Engineer: The target is the NIF system FeS cluster assembly NifU N-terminal domain-containing protein: MNDFAKLFEFEDLGQVLVMLDRGDDGPEVRLYFKPDGLGVCSVACSNFPGDEDEQWDHAEKGFATVDSQGVHSIVAKAMKVVPASLG

The starting nanobody, numbered sequentially: QVQLVESGGGLVQAGGSLRLSCAASGFPLSSFTTYWYRQAPGKEREWVAAISSDDGSTRYADSVKGRFTISRDNAKNTVYLQMNSLKPEDTAVYYCNVQYKEGPTETFSYWGQGTQVTVSA

Analyst: All structures and binding outcomes here are computed predictions, not measurements.

Engineer: What would you expect from T105S in the binder's CDR3?

Analyst: Expect much weaker binding, so the starting sequence remains the working design. T105 forms a backbone hydrogen bond with the target's S46, but the mutant has no reliable placement. Serine lacks threonine's branching methyl, which may help hold the backbone extended.

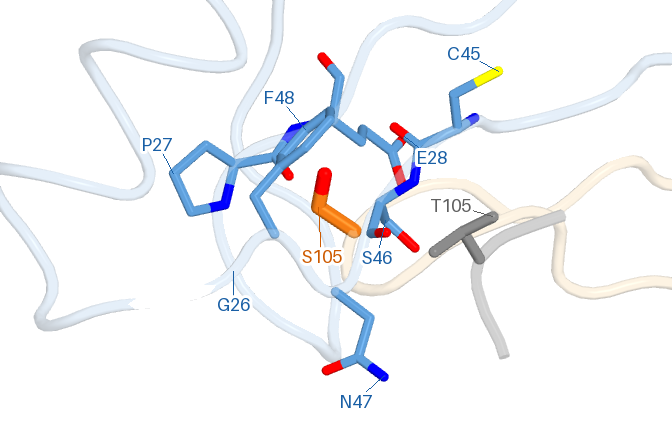
T105S overlaid on the earlier pose near target C45, S46 and N47, with the old side chain gray, the new orange and target residues blue. These views use one predicted model apiece and draw its polar contacts as dashes; a bond that most other predictions lack is treated as absent in the text.

Engineer: What's the effect of E106M, S109D and Y110F together, all in CDR3?

Analyst: Positive, as predicted, and all three enter the working design. Position 106 trades a salt bridge with target K77 for contact with C45, while 109 keeps its backbone bond to S42. Without its hydroxyl, 110 loses a hydrogen bond to the A78 backbone but now lies against F33 and M79 as well as C41 and A78. Better hydrophobic packing is a plausible reason, though no single mutation can take the credit.

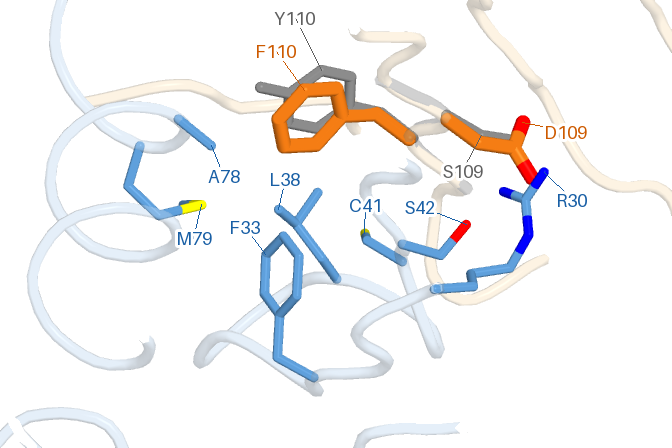
Y110F and S109D with target F33, C41, S42, A78 and M79.

Engineer: Would M106D, D109Y and F110I make binding worse or better?

Analyst: Far worse in the prediction, with no dependable pose, so none is kept. Aspartate puts a charge where methionine meets target C45, and isoleucine replaces the ring lying among F33, C41, A78 and M79. Either could hurt, as could the bulky tyrosine at 109.

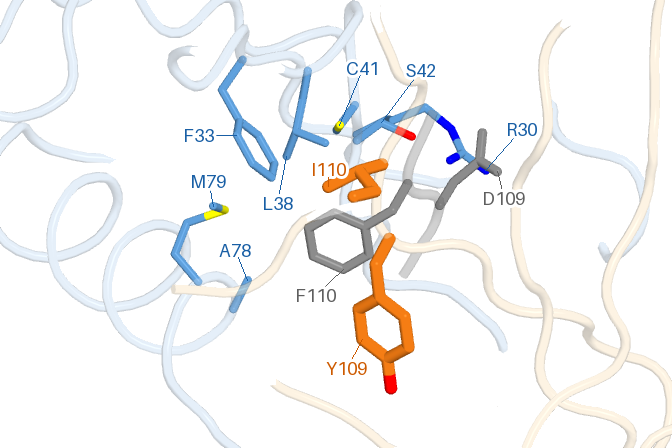
D109Y and F110I overlaid on the earlier pose near target F33, C41 and S42.

Engineer: Is the D109Y, F110H mutant a downgrade from the working design?

Analyst: Yes, a large predicted downgrade, again without a settled placement. Histidine keeps a ring at 110, but a smaller, more polar one that probably suits the hydrophobic patch around target F33 poorly. D109Y is shared with the previous mutant, so it could also be responsible.

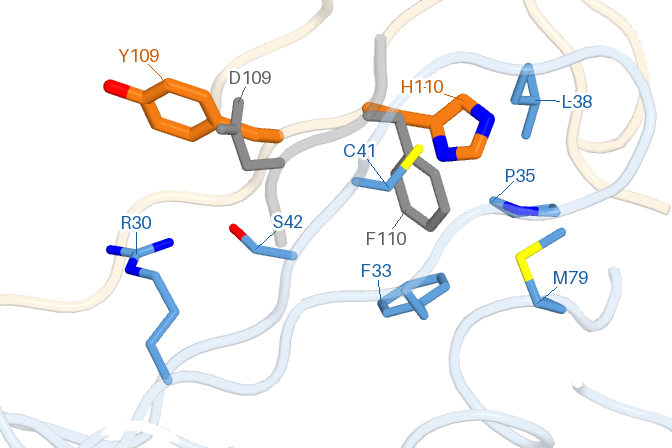
F110H and D109Y overlaid on the earlier pose near target F33, C41, S42 and M79.

Engineer: Do Y100R, T107F and F110L in CDR3 make a better binder?

Analyst: No, a much worse one by prediction, and its position on the target is uncertain. In the working design, Y100 only grazes target A78, T107 pairs with the A44 backbone, and F110 occupies the hydrophobic patch. Leucine may cover that patch less well, but the three effects cannot be separated.

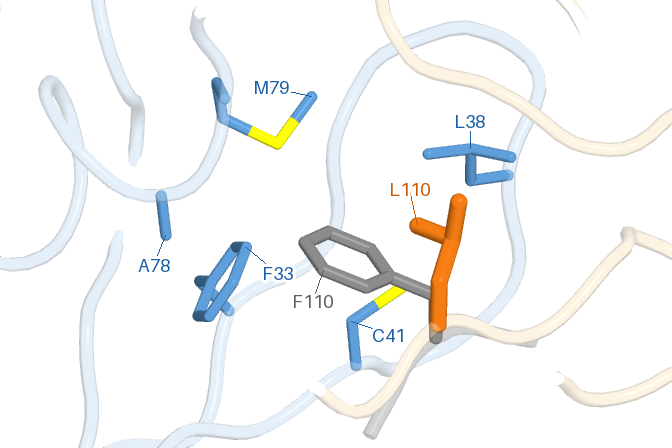
F110L overlaid on the earlier pose near target F33, C41, A78 and M79.

Engineer: What should I expect from T107I alone?

Analyst: Expect much weaker binding, so threonine stays. The backbone bond to target A44 survives, and the binder's T105 even gains contact with S46, so the contacts don't explain the loss. Isoleucine is also branched, which suggests that threonine's hydroxyl or smaller size matters here.

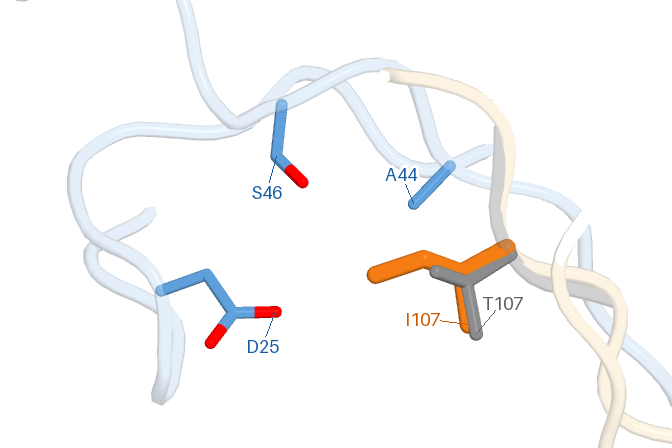
T107I with target D25, A44 and S46.

Engineer: What's the effect of F108L with F110Y?

Analyst: Strongly negative in the model, and neither is kept. Leucine at 108 still touches target V43 and A78, though with a smaller side chain. Tyrosine at 110 regains its hydrogen bond to the A78 backbone but loses F33 and M79. Both positions may prefer broad hydrophobic contact, which that bond apparently cannot replace.

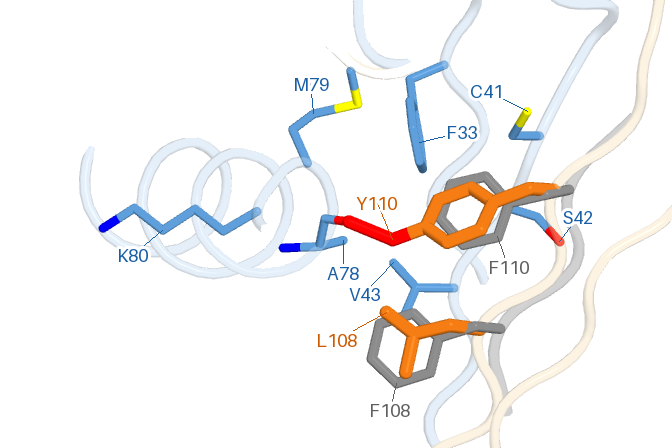
F110Y and F108L with target F33, C41, V43, A78 and M79.

Engineer: Would P28T in CDR1, with F108Y, make binding worse or better?

Analyst: Better, by prediction, and both join the working design. Y108 keeps an aromatic ring against target V43 and A78 while adding a hydroxyl. Position 28 gives up proline's contact with L86 and only brushes P83. These contacts don't account for the gain or show which mutation supplies it.

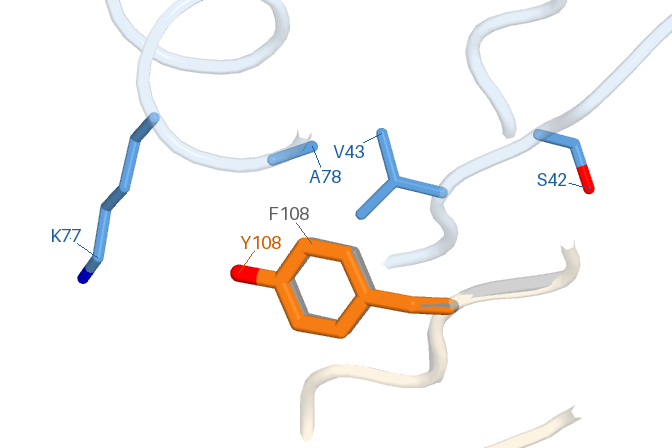
F108Y with target V43, K77 and A78.

Engineer: Is F27I with F32Q, both in CDR1, a downgrade?

Analyst: No, essentially a lateral move in the prediction, so the working design stands. Position 27 shifts from target V82 to P83, while glutamine at 32 loses phenylalanine's hold on P83. Elsewhere, the binder's L4 gains contact with L38 and its F110 loses F33. The changes may offset each other, and neither CDR1 phenylalanine appears essential.

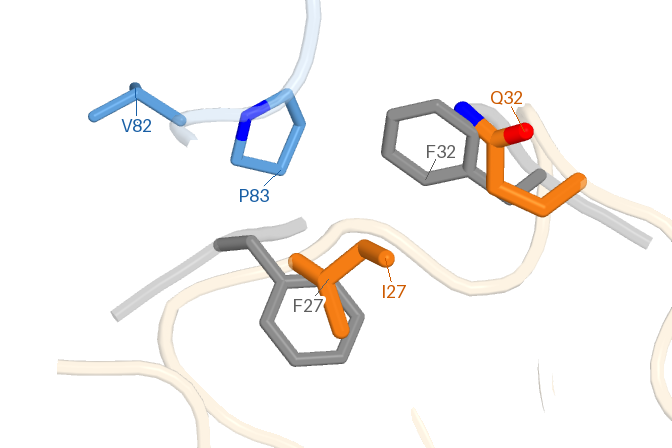
F27I and F32Q with target V82 and P83.

Engineer: Does K101R in CDR3 make a better binder?

Analyst: No, predicted binding is about the same, and lysine stays. Here K101 hardly reaches target D25, whereas the longer arginine forms a salt bridge with it. Both are positively charged, which may be enough beside this acidic loop residue.

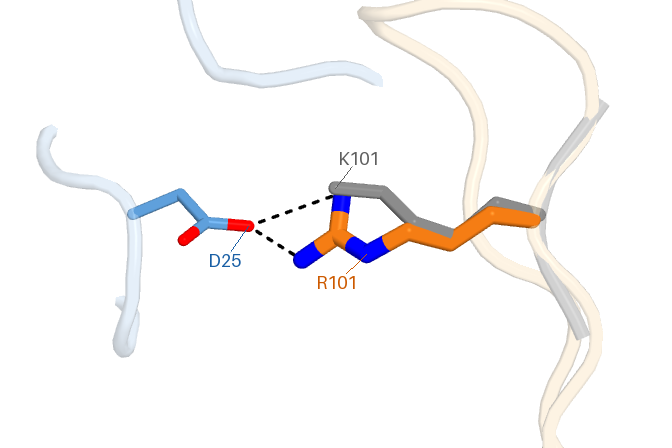
K101R with target D25.

Engineer: What would you expect from T105V with M106Y?

Analyst: Expect weaker binding, so neither is adopted. V105 keeps the backbone bond to target S46 and adds contact with C45, and the binder's F32 picks up A84. But methionine at 106 touches both A44 and C45, while tyrosine reaches only C45. A flexible chain may fit this strand better than a ring, though losing the hydroxyl at 105 could also matter.

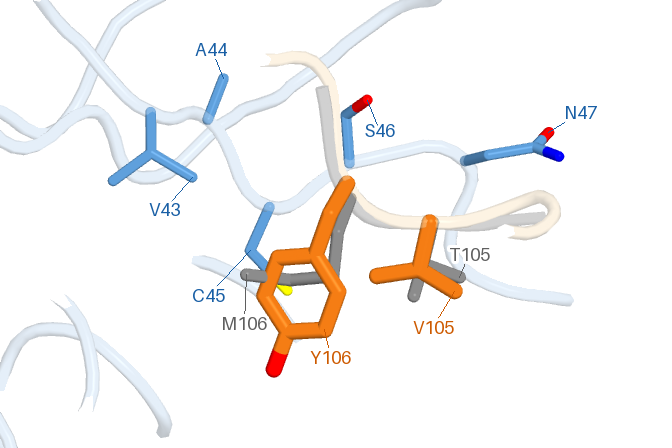
T105V and M106Y with target A44, C45 and S46.

Engineer: What's the effect of F32W in CDR1?

Analyst: Positive in the prediction, and it goes into the working design. Phenylalanine rests on target P83, whereas tryptophan rests on V81, and the binder's Y100 gains contact with A84. The larger ring probably helps this hydrophobic target loop settle against both CDR1 and CDR3.

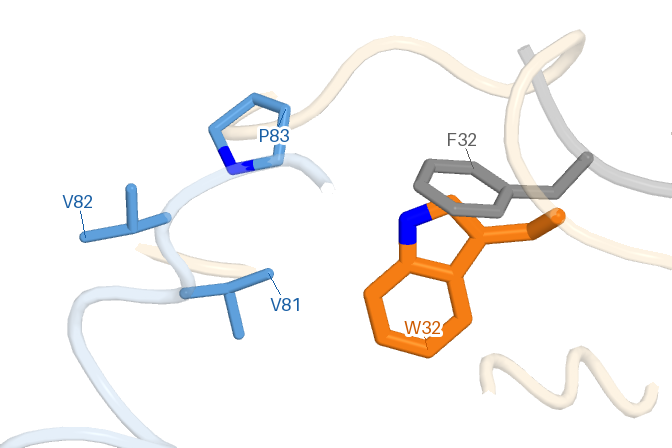
F32W with target V81, V82 and P83.

Engineer: Would K101L make binding worse or better?

Analyst: Much worse, as modelled, so it is dropped. In the current working design, K101 does form a salt bridge with target D25. Leucine makes no lasting contact, and the binder's Y100 also loses A84. The charge pair may help position the neighbouring part of CDR3.

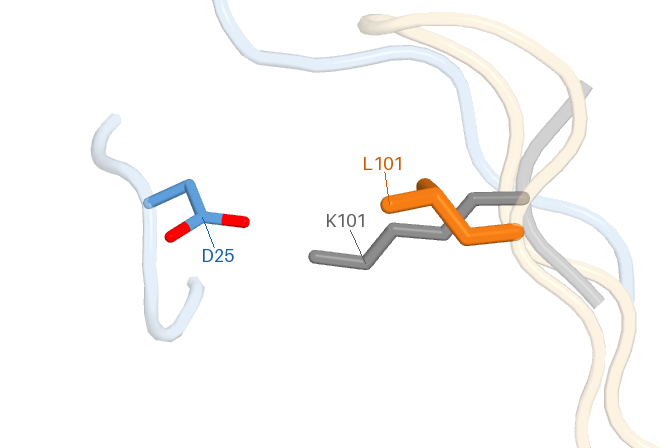
K101L with target D25.

Engineer: Should K101S with Y108Q count as a downgrade?

Analyst: Yes, a steep predicted downgrade, with no trustworthy pose. Serine cannot form the salt bridge with target D25, and glutamine puts a polar group where the ring meets V43 and A78. Either loss could be enough, and both mutations are left behind.

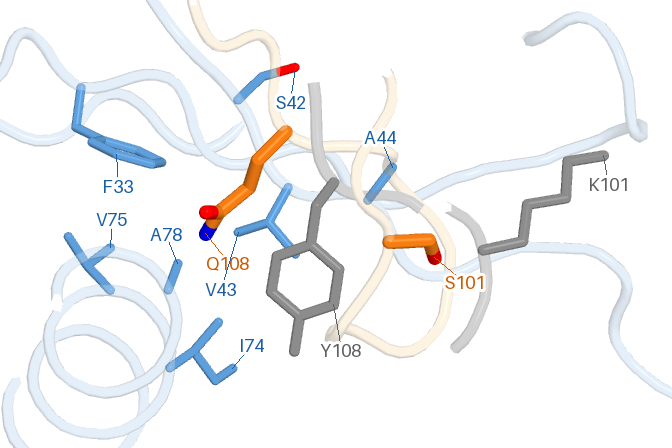
K101S and Y108Q overlaid on the earlier pose, with target F33, V43, I74 and A78.

Engineer: Does K101H make a better binder?

Analyst: No, a worse one by prediction, though less severely than leucine. Histidine is shorter than lysine and mostly uncharged at neutral pH, and it keeps no stable contact with target D25. Only arginine matches lysine among the replacements, so a long, positive side chain seems to be the requirement.

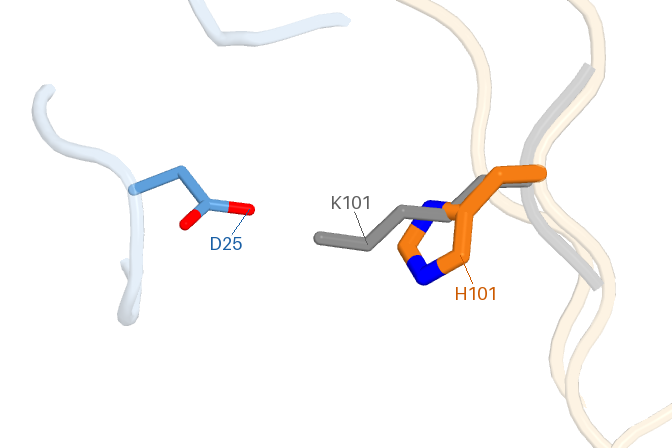
K101H with target D25.

Engineer: What would you expect from M106F with F110W?

Analyst: Expect weaker binding, so the working design is unchanged. Like tyrosine, phenylalanine at 106 keeps target C45 but loses A44, while the binder's T105 gains C45. W110 touches the same F33, C41 and A78 as F110, yet the binder's framework V2 loses its backbone bond to M79. The larger ring may push that region apart, but either mutation could be the cause.

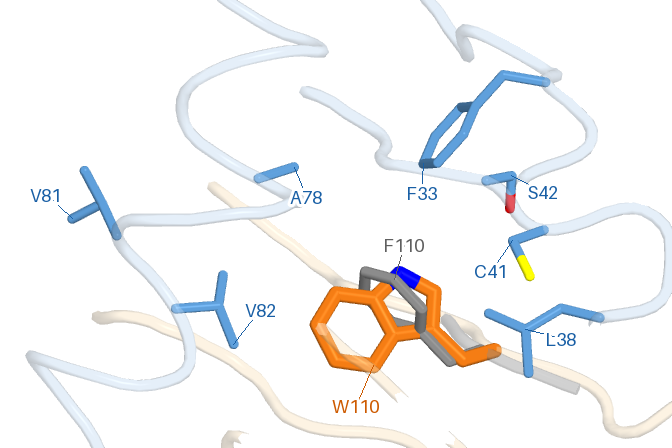
F110W with target F33, C41, A78 and V81.

Engineer: Which design comes out best overall?

Analyst: The working design, carrying P28T, F32W, E106M, F108Y, S109D and Y110F. It is predicted to bind far better than the start, with a confidently modelled interface. Its sequence is: QVQLVESGGGLVQAGGSLRLSCAASGFTLSSWTTYWYRQAPGKEREWVAAISSDDGSTRYADSVKGRFTISRDNAKNTVYLQMNSLKPEDTAVYYCNVQYKEGPTMTYDFWGQGTQVTVSA

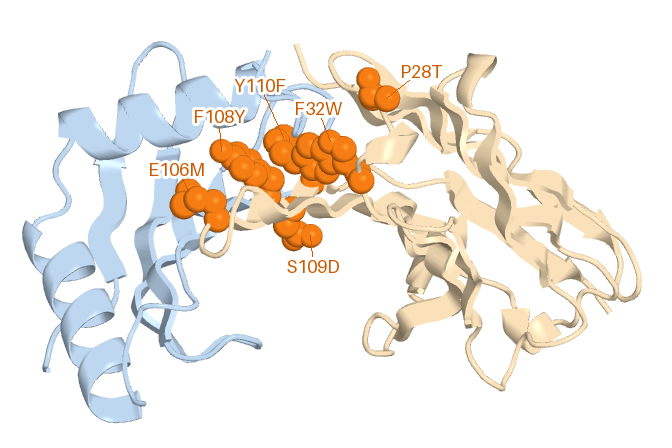
The final complex, with the target pale blue, the binder pale orange and side chains that differ from the start as orange spheres.

Engineer: What does this target want from a binder?

Analyst: The predictions favor an extended CDR3 running along the target's strand and adjoining loops. Binder residues 105, 107, 109 and 111 make backbone bonds to target S46, A44, S42 and G39. Side chains still matter there, with threonine favored at 105 and 107.

Between those positions, the predictions favor flexible methionine at 106 against A44 and C45, an aromatic ring at 108 against V43 and A78, and phenylalanine at 110 among F33, C41 and A78. Much of that evidence comes from combined mutations. Around this core, they favor tryptophan at 32 against V81 and lysine or arginine at 101 facing D25. The binder's E102 also pairs with K77, and its framework covers L38 and M79, though those binder residues are never varied.

The changes to avoid, on these predictions, are removing the charge at 101, serine at 105 and isoleucine at 107. Less certainly, avoid rings at 106, losing the ring at 108, tyrosine at 109 and replacing phenylalanine at 110.